Target, a GNAT family N-acetyltransferase from Actinomycetes: MDSTAATVTDNPDKRRFELTADGRLAGFAEYRLDADTITFIHTEVDQAFSGRGLGSVLARGALDDARRRGLRVVTECPFIRGWIAKHPDYSDLVSGSAPEPAAGSADSADPDPASGR

Starting nanobody, numbered sequentially along the chain: QVQLAESGGGLVQPGGSLRLSCSASGGISSLNYMGWYRQAPGKQRELVASITMRGKPYTNYADSVKGRFTISRDNVEKRVYLEMNNLKPEDTAVYYCNAEVSFVDYWGQGTQVTVSS

Backbone model:
């Protein structure tokens, strides 16, 4: 337990990703999960932890988890939406932006271009 | 200081119904989440049902109670209810109200629910 350790974990009981810093809950990103889609509803960081970049840690951790699980992302949450806009490497997760061959998007074989910088 | 007042437990026959109530009081600055957990002898405490207390209500239920239990809220009065229908002997447990206020979990004293013929 020290002040530099920050982790992001999923709490399915509360349907949110939780940010732990300094051994205590410092923030969360609430979600709704439907089939293969995760919808981020609301994000909050405790004001006592403000100014430490922890909102970014939370957003990155939550979106990295969604990517690992193969989920598409919908953002009702303004913070996560704004964070993705500033980190275009994550735009492929957003529902309707990811190539999907199922509904006739046959040219979705994007060879992972180095765009977004 | 945050206090949780629970009521509504008791003894019922299988197939019966109970309604639990819990209210939060005392210096509530930010109430994000309320819910019910239960613990049977020799078992770990488990989520029964939860609900978000701000904005639109989003609920979560344990699989074992879906379709039988309903959580509802009064976010003005900072209160939640658990309607428990078609009760089974395996629902026997101490039921604890939980509230998250300002990123800290608070717990009630618990109320005994016993389902026995």
């Amino acid at each position: 337990m020290d002040s530099t350790a920050a982790t992001v974990t999923d709490n399915p009981d509360k349907r949110r990703f939780e940010l732990t810093a300094d051994g205590r809950l410092a923030g969360f990103a609430e979600y709704r999960l439907d089939a293969d889609t995760i919808t981020f509803i609301h994000t909050e960081v405790d004001q006592a932890f403000s100014g430490r970049g922890l909102g970014s840690v939370l957003a990155r951790g939550a979106l990295d988890d969604a990517r690992r699980r193969g989920l598409r992302v919908v953002t009702e949450c303004p913070f996560i939406r704004g964070w993705i806009a500033k980190h275009p490497d994550y735009s492929d997760l957003v529902s309707g932006s990811a190539p999907e061959p199922a509904a006739g998007s046959a040219d979705s074989a994007d060879p992972d271009p180095a765009s977004g910088r | 200081q945050v206090q949780l007042a629970e009521s509504g437990g008791g003894l019922v026959q299988p197939g019966g119904s109970l309604r639990l109530s819990c209210s939060a009081s005392g210096g509530i600055s930010s109430l994000n989440y309320m819910g019910w957990y239960r613990q049977a002898p020799g078992k770990q405490r488990e989520l029964v049902a939860s609900i978000t207390m701000r904005g639109k209500p989003y609920t979560n239920y344990a699989d074992s109670v879906k379709g039988r239990f309903t959580i509802s809220r009064d976010n003005v009065e900072k209160r939640v209810y658990l309607e428990m229908n078609n009760l089974k002997p395996e629902d026997t447990a101490v039921y604890y109200c939980n509230a998250e206020v300002s990123f800290v979990d608070y717990w009630g004293q618990g109320t005994q629910v016993t389902v026995s013929s």

Every structure here, and every gain, loss or tie, is a computed estimate rather than a measurement.

## Round 1

R54P, T59S and E100I together score far below the starting design, which is the first incumbent. In that design, the binder's Arg54 in CDR2 forms a salt bridge with target Glu30 and rests against target His42. Thr59, also in CDR2, hydrogen-bonds through its backbone to target Arg15, and Glu100 in CDR3 pairs with target Lys14 and Arg16. The changes remove two charges and constrain the CDR2 backbone, but the variant cannot be placed reliably on the target, and no single cause stands out.

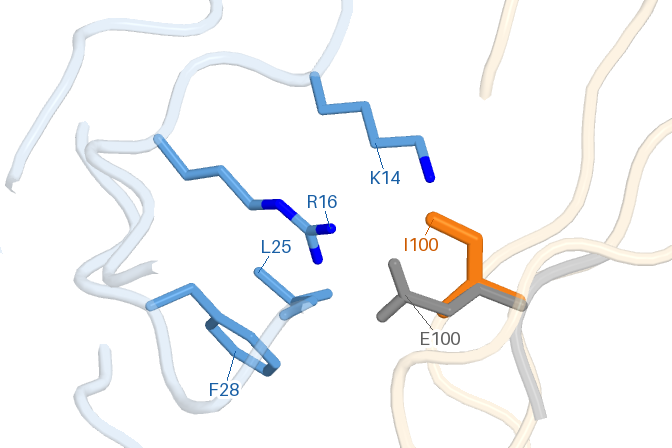
E100I laid onto the incumbent's pose near target Lys14, Arg16, Leu25 and Phe28, with the old side chain gray, the new one orange and target residues blue. These views use one predicted model apiece and draw its polar contacts as dashes; some don't hold up in repeat predictions, and the text doesn't count them.

## Round 2

S30T, Y33D and R54K are computed to be unfavorable as a set. Binder position 30 in CDR1 makes no lasting contact as either residue. Nearby, binder Tyr33 lies against target Lys14 and hydrogen-bonds to the backbone of target Asp13 and Lys14, whereas Asp33 forms a salt bridge with target Arg15. Binder Lys54 pairs with target Glu44 instead of Glu30, and the framework's Asn60 loses its hydrogen bond to target Arg15. The new charge pairs apparently do not make up for what is lost.

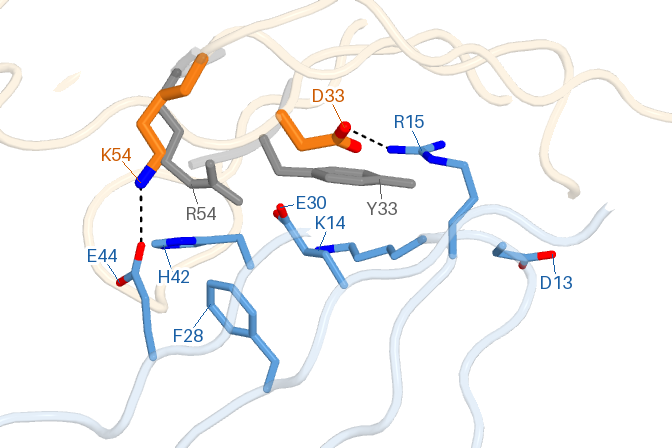
R54K and Y33D, with target Asp13, Lys14, Arg15, Glu30, His42 and Glu44.

## Round 3

With Y33E and E100M, the nanobody is expected to be a much weaker binder. The pair moves a negative charge from CDR3 to CDR1, giving up both the tyrosine's hold on the target's Asp13–Lys14 loop and the glutamate's salt bridges. No dependable pose emerges to show what the replacements do.

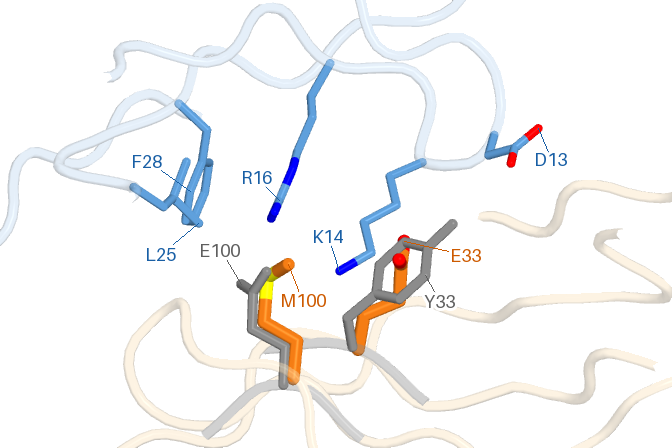
E100M and Y33E laid onto the incumbent's pose, near target Asp13, Lys14, Arg16, Leu25 and Phe28.

## Round 4

The variant carrying Y33N and Y58I scores below the incumbent. The binder gives up two aromatic rings: Tyr33, beside target Lys14, and Tyr58 in CDR2, which leans on target Ile41. Smaller side chains may cover these surfaces less well, though the variant's position is too uncertain to confirm it.

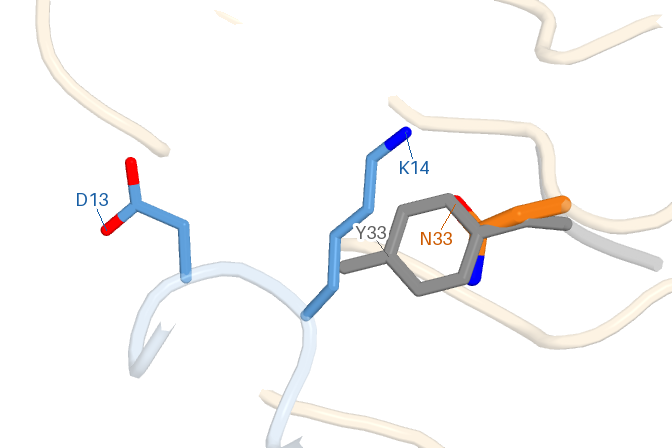
Y33N, with target Asp13 and Lys14.

## Round 5

Y33R combined with R54P is computed to be strongly unfavorable. Arginine brings a positive charge to a binder position that borders target Lys14, while proline cannot keep the salt bridge to target Glu30 and may distort CDR2. Either could contribute, and the model offers no trustworthy arrangement to tell them apart.

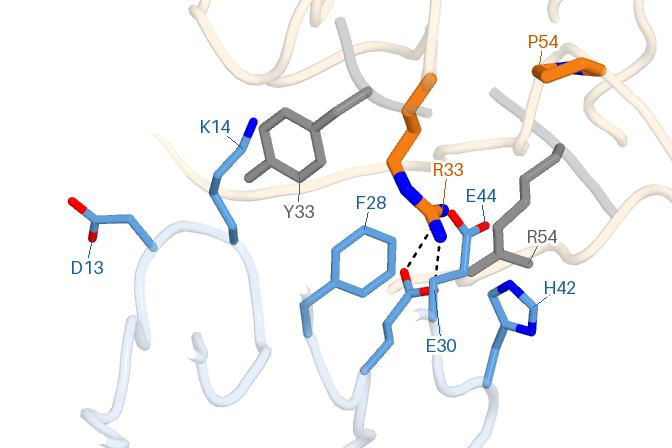
Y33R and R54P, with target Asp13, Lys14, Phe28, Glu30, His42 and Glu44.

## Round 6

E100L and F103L, both in CDR3, give a design that scores far below the incumbent. The binder's Phe103 spreads over the target strand from Leu25 through Ala26 and Gly27 to Phe28, and also touches target Glu44 and Asp46. Small residues such as alanine and glycine leave a shallow surface that suits a flat ring, and a branched leucine may fit it poorly. The salt bridges of binder Glu100 go at the same time, however, and the pose is unresolved, so this round alone cannot separate the two changes.

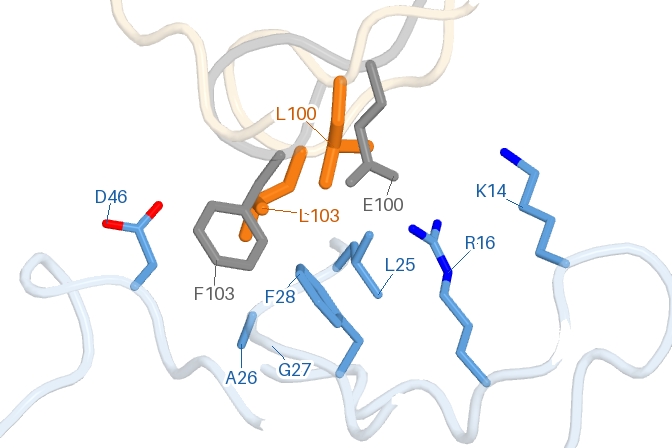
F103L and E100L, with target Lys14, Arg16, Leu25 through Phe28, and Asp46.

## Round 7

R54N alone scores about level with the incumbent, which stays in place. The binder's shorter, neutral Asn54 gives up the salt bridge to target Glu30 and the contact with target His42, and only grazes target Glu44. The arginine's ion pair thus seems to add little, perhaps because pairing the charges barely repays the cost of taking them out of water.

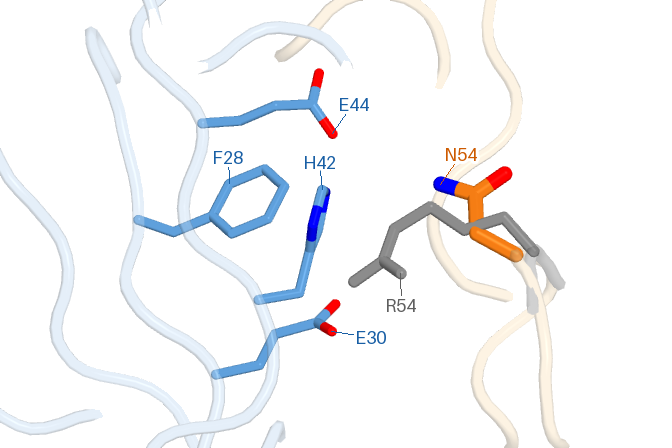
R54N, with target Phe28, Glu30, His42 and Glu44.

## Round 8

A much weaker binder is expected from Y33Q with F103A. Alanine leaves only a methyl group where the binder's Phe103 covers the target's Leu25–Phe28 strand, and glutamine replaces the ring next to target Lys14. The variant finds no convincing pose. Losing the broad CDR3 contact is a plausible cause, although it is not tested separately.

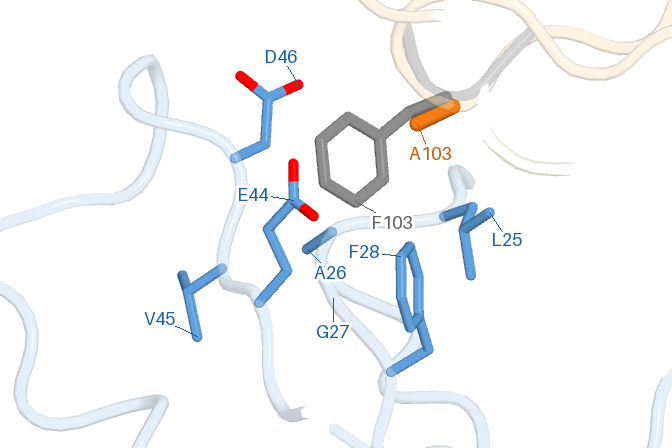
F103A laid onto the incumbent's pose, near target Leu25 through Phe28 and Glu44 through Asp46.

## Round 9

T59N and E100P are computed to be highly unfavorable together. Binder Thr59 reaches target Arg15 through its backbone, which asparagine could in principle also do. Proline at binder position 100 removes the charge facing target Lys14 and Arg16 and may disturb the base of CDR3. Without a reliable model of the complex, this remains conjecture.

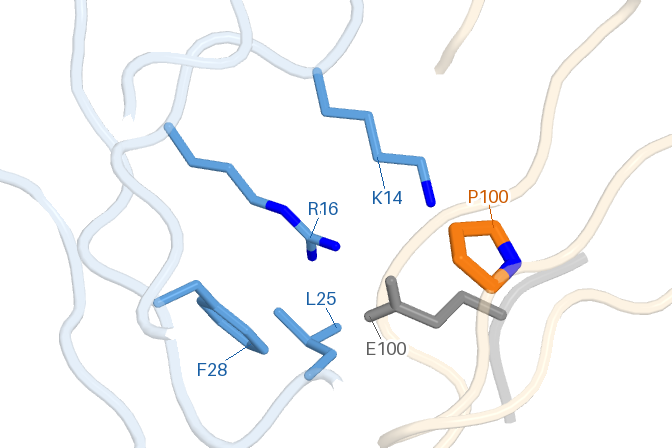
E100P laid onto the incumbent's pose, near target Lys14, Arg16, Leu25 and Phe28.

## Round 10

Y33P, R54L and D105K, one change in each CDR, score far below the incumbent. The binder's Asp105 in CDR3 forms a salt bridge with target Lys14, so a lysine there could turn attraction into repulsion. The other two changes remove the tyrosine's hydrogen bonds and the arginine's charge. The variant's placement is uncertain, and the loss belongs to the set.

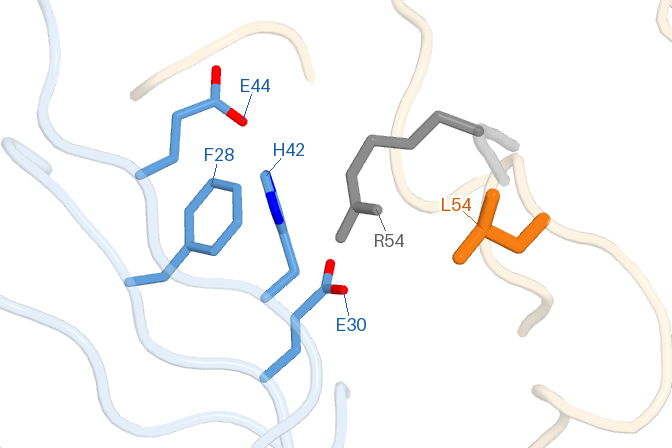
R54L laid onto the incumbent's pose, near target Phe28, Glu30, His42 and Glu44.

## Round 11

Y33G is computed to be roughly neutral and is not kept. Binder Gly33 has no persistent contact with the target, so the tyrosine's interactions with target Asp13 and Lys14 appear dispensable in this pose. The earlier losses involving this position therefore probably reflect the incoming side chains or the accompanying changes, more than the missing ring.

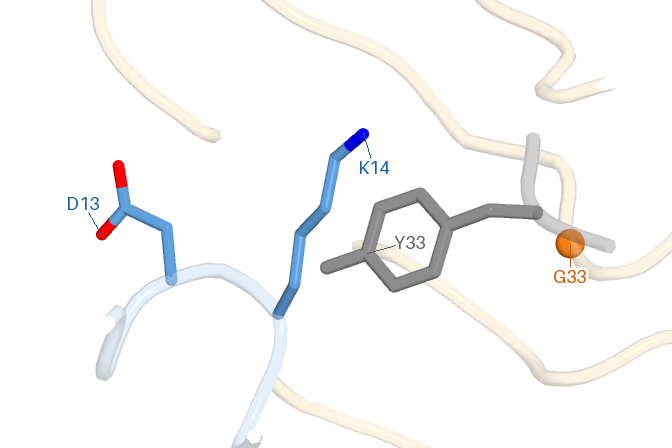
Y33G, with target Asp13 and Lys14.

## Round 12

E100L by itself scores far above the incumbent and replaces it. The binder trades its salt bridges from position 100 to target Lys14 and Arg16 for a leucine resting on target Phe28, and the whole pose shifts. Binder Asn32 in CDR1 gains a hydrogen bond to target Glu44. Binder Tyr33 leaves target Lys14 to lie on target Phe28 and hydrogen-bond to target Arg16, while binder Leu47 and Ser50 let go of target Asp13.

Covering the target's aromatic ring with a nonpolar side chain seems worth more than the ion pairs it replaces. The result also clarifies round 6: that variant differs from this one only by F103L, which points to a strong need for the binder's Phe103.

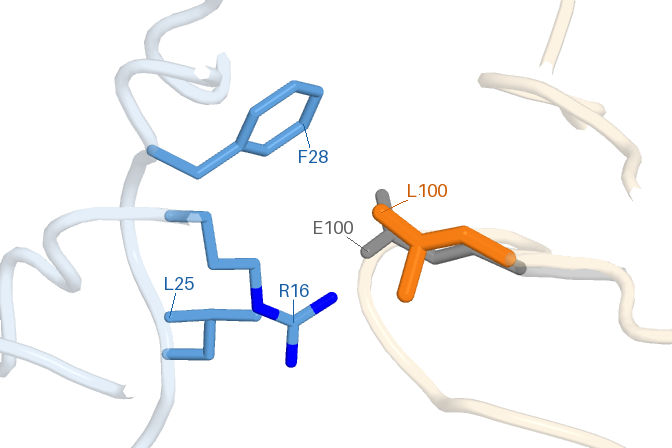
E100L, with the old binder laid onto the new pose, near target Arg16, Leu25 and Phe28.

## Round 13

Adding Y33F, T59F and D105W to the Leu100 incumbent is expected to make a far weaker binder. Phenylalanine lacks the hydroxyl with which binder Tyr33 can bond to target Arg16, and tryptophan cannot keep the salt bridges that binder Asp105 now makes with target Lys14 and Arg16. Binder Thr59, which only brushes target Ile41, becomes much bulkier. No pose is well supported, but lost pairing with the basic patch and crowding are both possible causes.

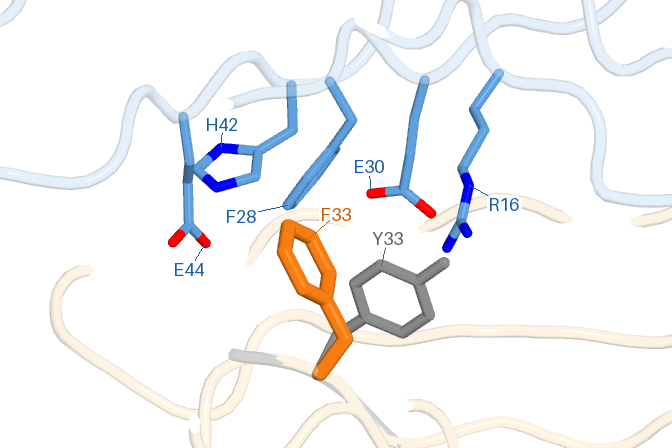
Y33F laid onto the incumbent's pose, near target Arg16, Phe28, Glu30, His42 and Glu44.

## Round 14

Y33P with R54N scores far below the incumbent. In the current pose, binder Tyr33 lies across target Phe28 and Glu30 and bonds to target Arg16, while binder Arg54 pairs with target Glu44. Both side chains are shortened at once, and the variant does not settle clearly on the target.

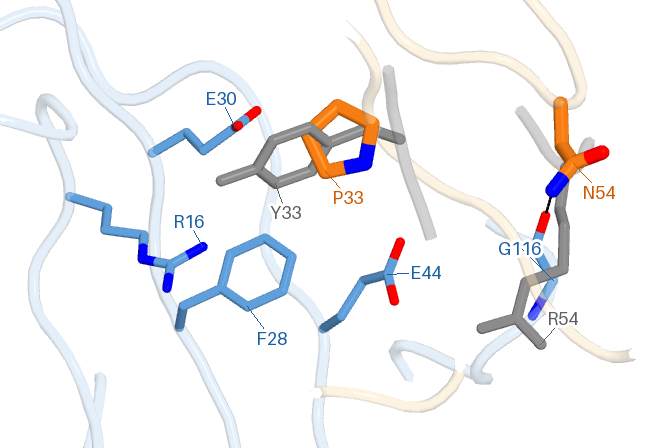
Y33P and R54N, with target Arg16, Phe28, Glu30 and Glu44.

## Round 15

On its own, Y33P is computed to be strongly unfavorable. Binder Pro33 makes only glancing contact with target Glu30, and the pose moves. Binder Asn32 loses target Phe28 and Glu44, and binder Thr52 in CDR2 comes off target His42. Some contacts of the starting design return, with binder Leu47 on target Asp13 and binder Arg54 at target Glu30 and His42. In this sequence the tyrosine appears to support the shifted pose, and its replacement by proline could account for round 14.

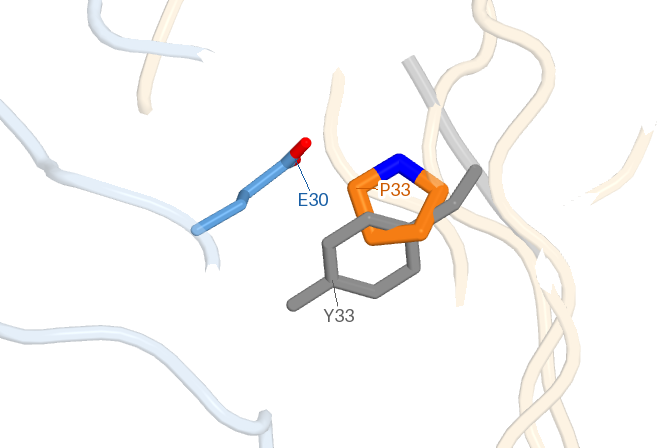
Y33P, with the old binder laid onto the new pose, near target Glu30.

## Round 16

L31I, T52S and R54N yield what is expected to be a stronger binder, and it becomes the incumbent. Binder position 31 in CDR1 stays clear of the target, and Ser52 keeps the threonine's contact with target His42. Binder Asn54 just reaches target Glu44, where arginine made a salt bridge, and binder Asn60 gains a hydrogen bond to target Arg15. Smaller CDR2 side chains may let the loop sit more comfortably, but the contacts explain little of the gain, and no change can be credited alone.

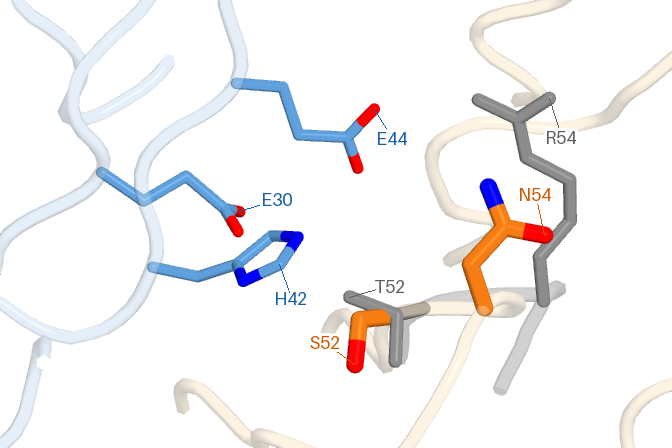
R54N and T52S, with target Glu30, His42 and Glu44.

## Round 17

Y33P paired with D105E scores above the incumbent, and both changes are kept. This time binder Pro33 sits against target Phe28 and Glu30, though the tyrosine's hydrogen bond to target Arg16 is gone. Binder Glu105 keeps the salt bridge to target Lys14 but not the one to Arg16.

The pose shifts again, and CDR2 finds new contacts: Ser52 hydrogen-bonds to target Glu30, Asn54 meets target His42, and the Thr59 backbone bonds to target Arg32. Binder Ser50 loses its bond to target Glu30, and binder Asn32 no longer lies against target Phe28 and Glu44, although it still hydrogen-bonds to the latter. Given rounds 14 and 15, the proline apparently depends on its surroundings, whether the remodelled CDR2, Ile31, the longer Glu105 or some combination.

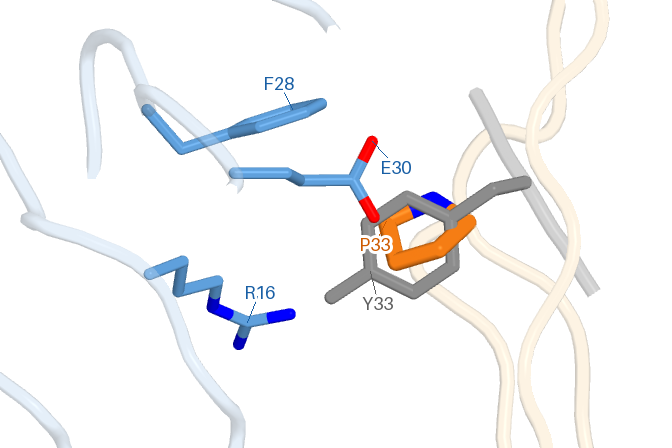
Y33P, with target Arg16, Phe28 and Glu30.

## What the target asks of a binder

The best design overall carries L31I, Y33P, T52S, R54N, E100L and D105E. It scores far above the start, and its interface is predicted with confidence.

Final sequence: QVQLAESGGGLVQPGGSLRLSCSASGGISSINPMGWYRQAPGKQRELVASISMNGKPYTNYADSVKGRFTISRDNVEKRVYLEMNNLKPEDTAVYYCNALVSFVEYWGQGTQVTVSS

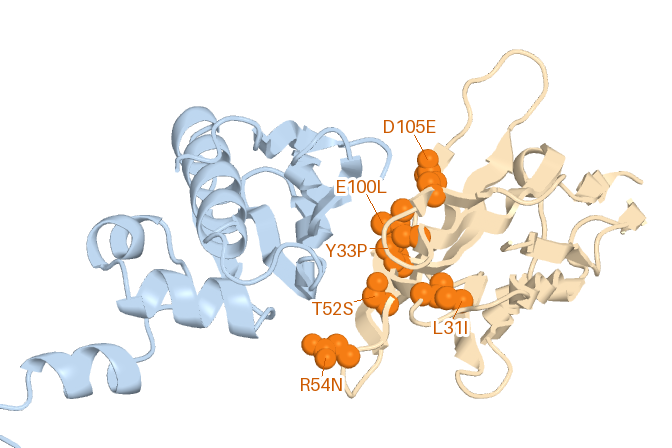
The final complex, with the target pale blue, the binder pale orange and the side chains that differ from the start as orange spheres.

The predictions favor nonpolar cover for the target's Leu25–Phe28 strand. The binder's Phe103 lies along it, and Leu100 contacts target Arg16, Leu25 and Phe28. These two positions have the clearest support, for an aromatic ring at 103 and for leucine over glutamate at 100.

Around that core, the favored design keeps an acidic residue at binder position 105, facing target Lys14. It has small, neutral polar side chains at binder positions 52 and 54, near target Glu30 and His42, and Asn32 bonded to target Glu44. Binder Tyr58 covers target Ile41, while the framework's Tyr37 meets target Lys14 and its Leu47, Asn60 and Tyr61 gather around target Arg15. Most of these outer contacts are not tested individually.

The predictions argue against shrinking binder Phe103 and, less directly, against a basic or bulky residue at 105 or proline at 54 or 100, which appear only in losing combinations. Proline at binder position 33 is favored only in the company of the other final changes. A salt bridge is not worth keeping for its own sake: the one from binder Arg54 is dispensable, and giving up those of binder Glu100 for leucine brings the largest computed gain.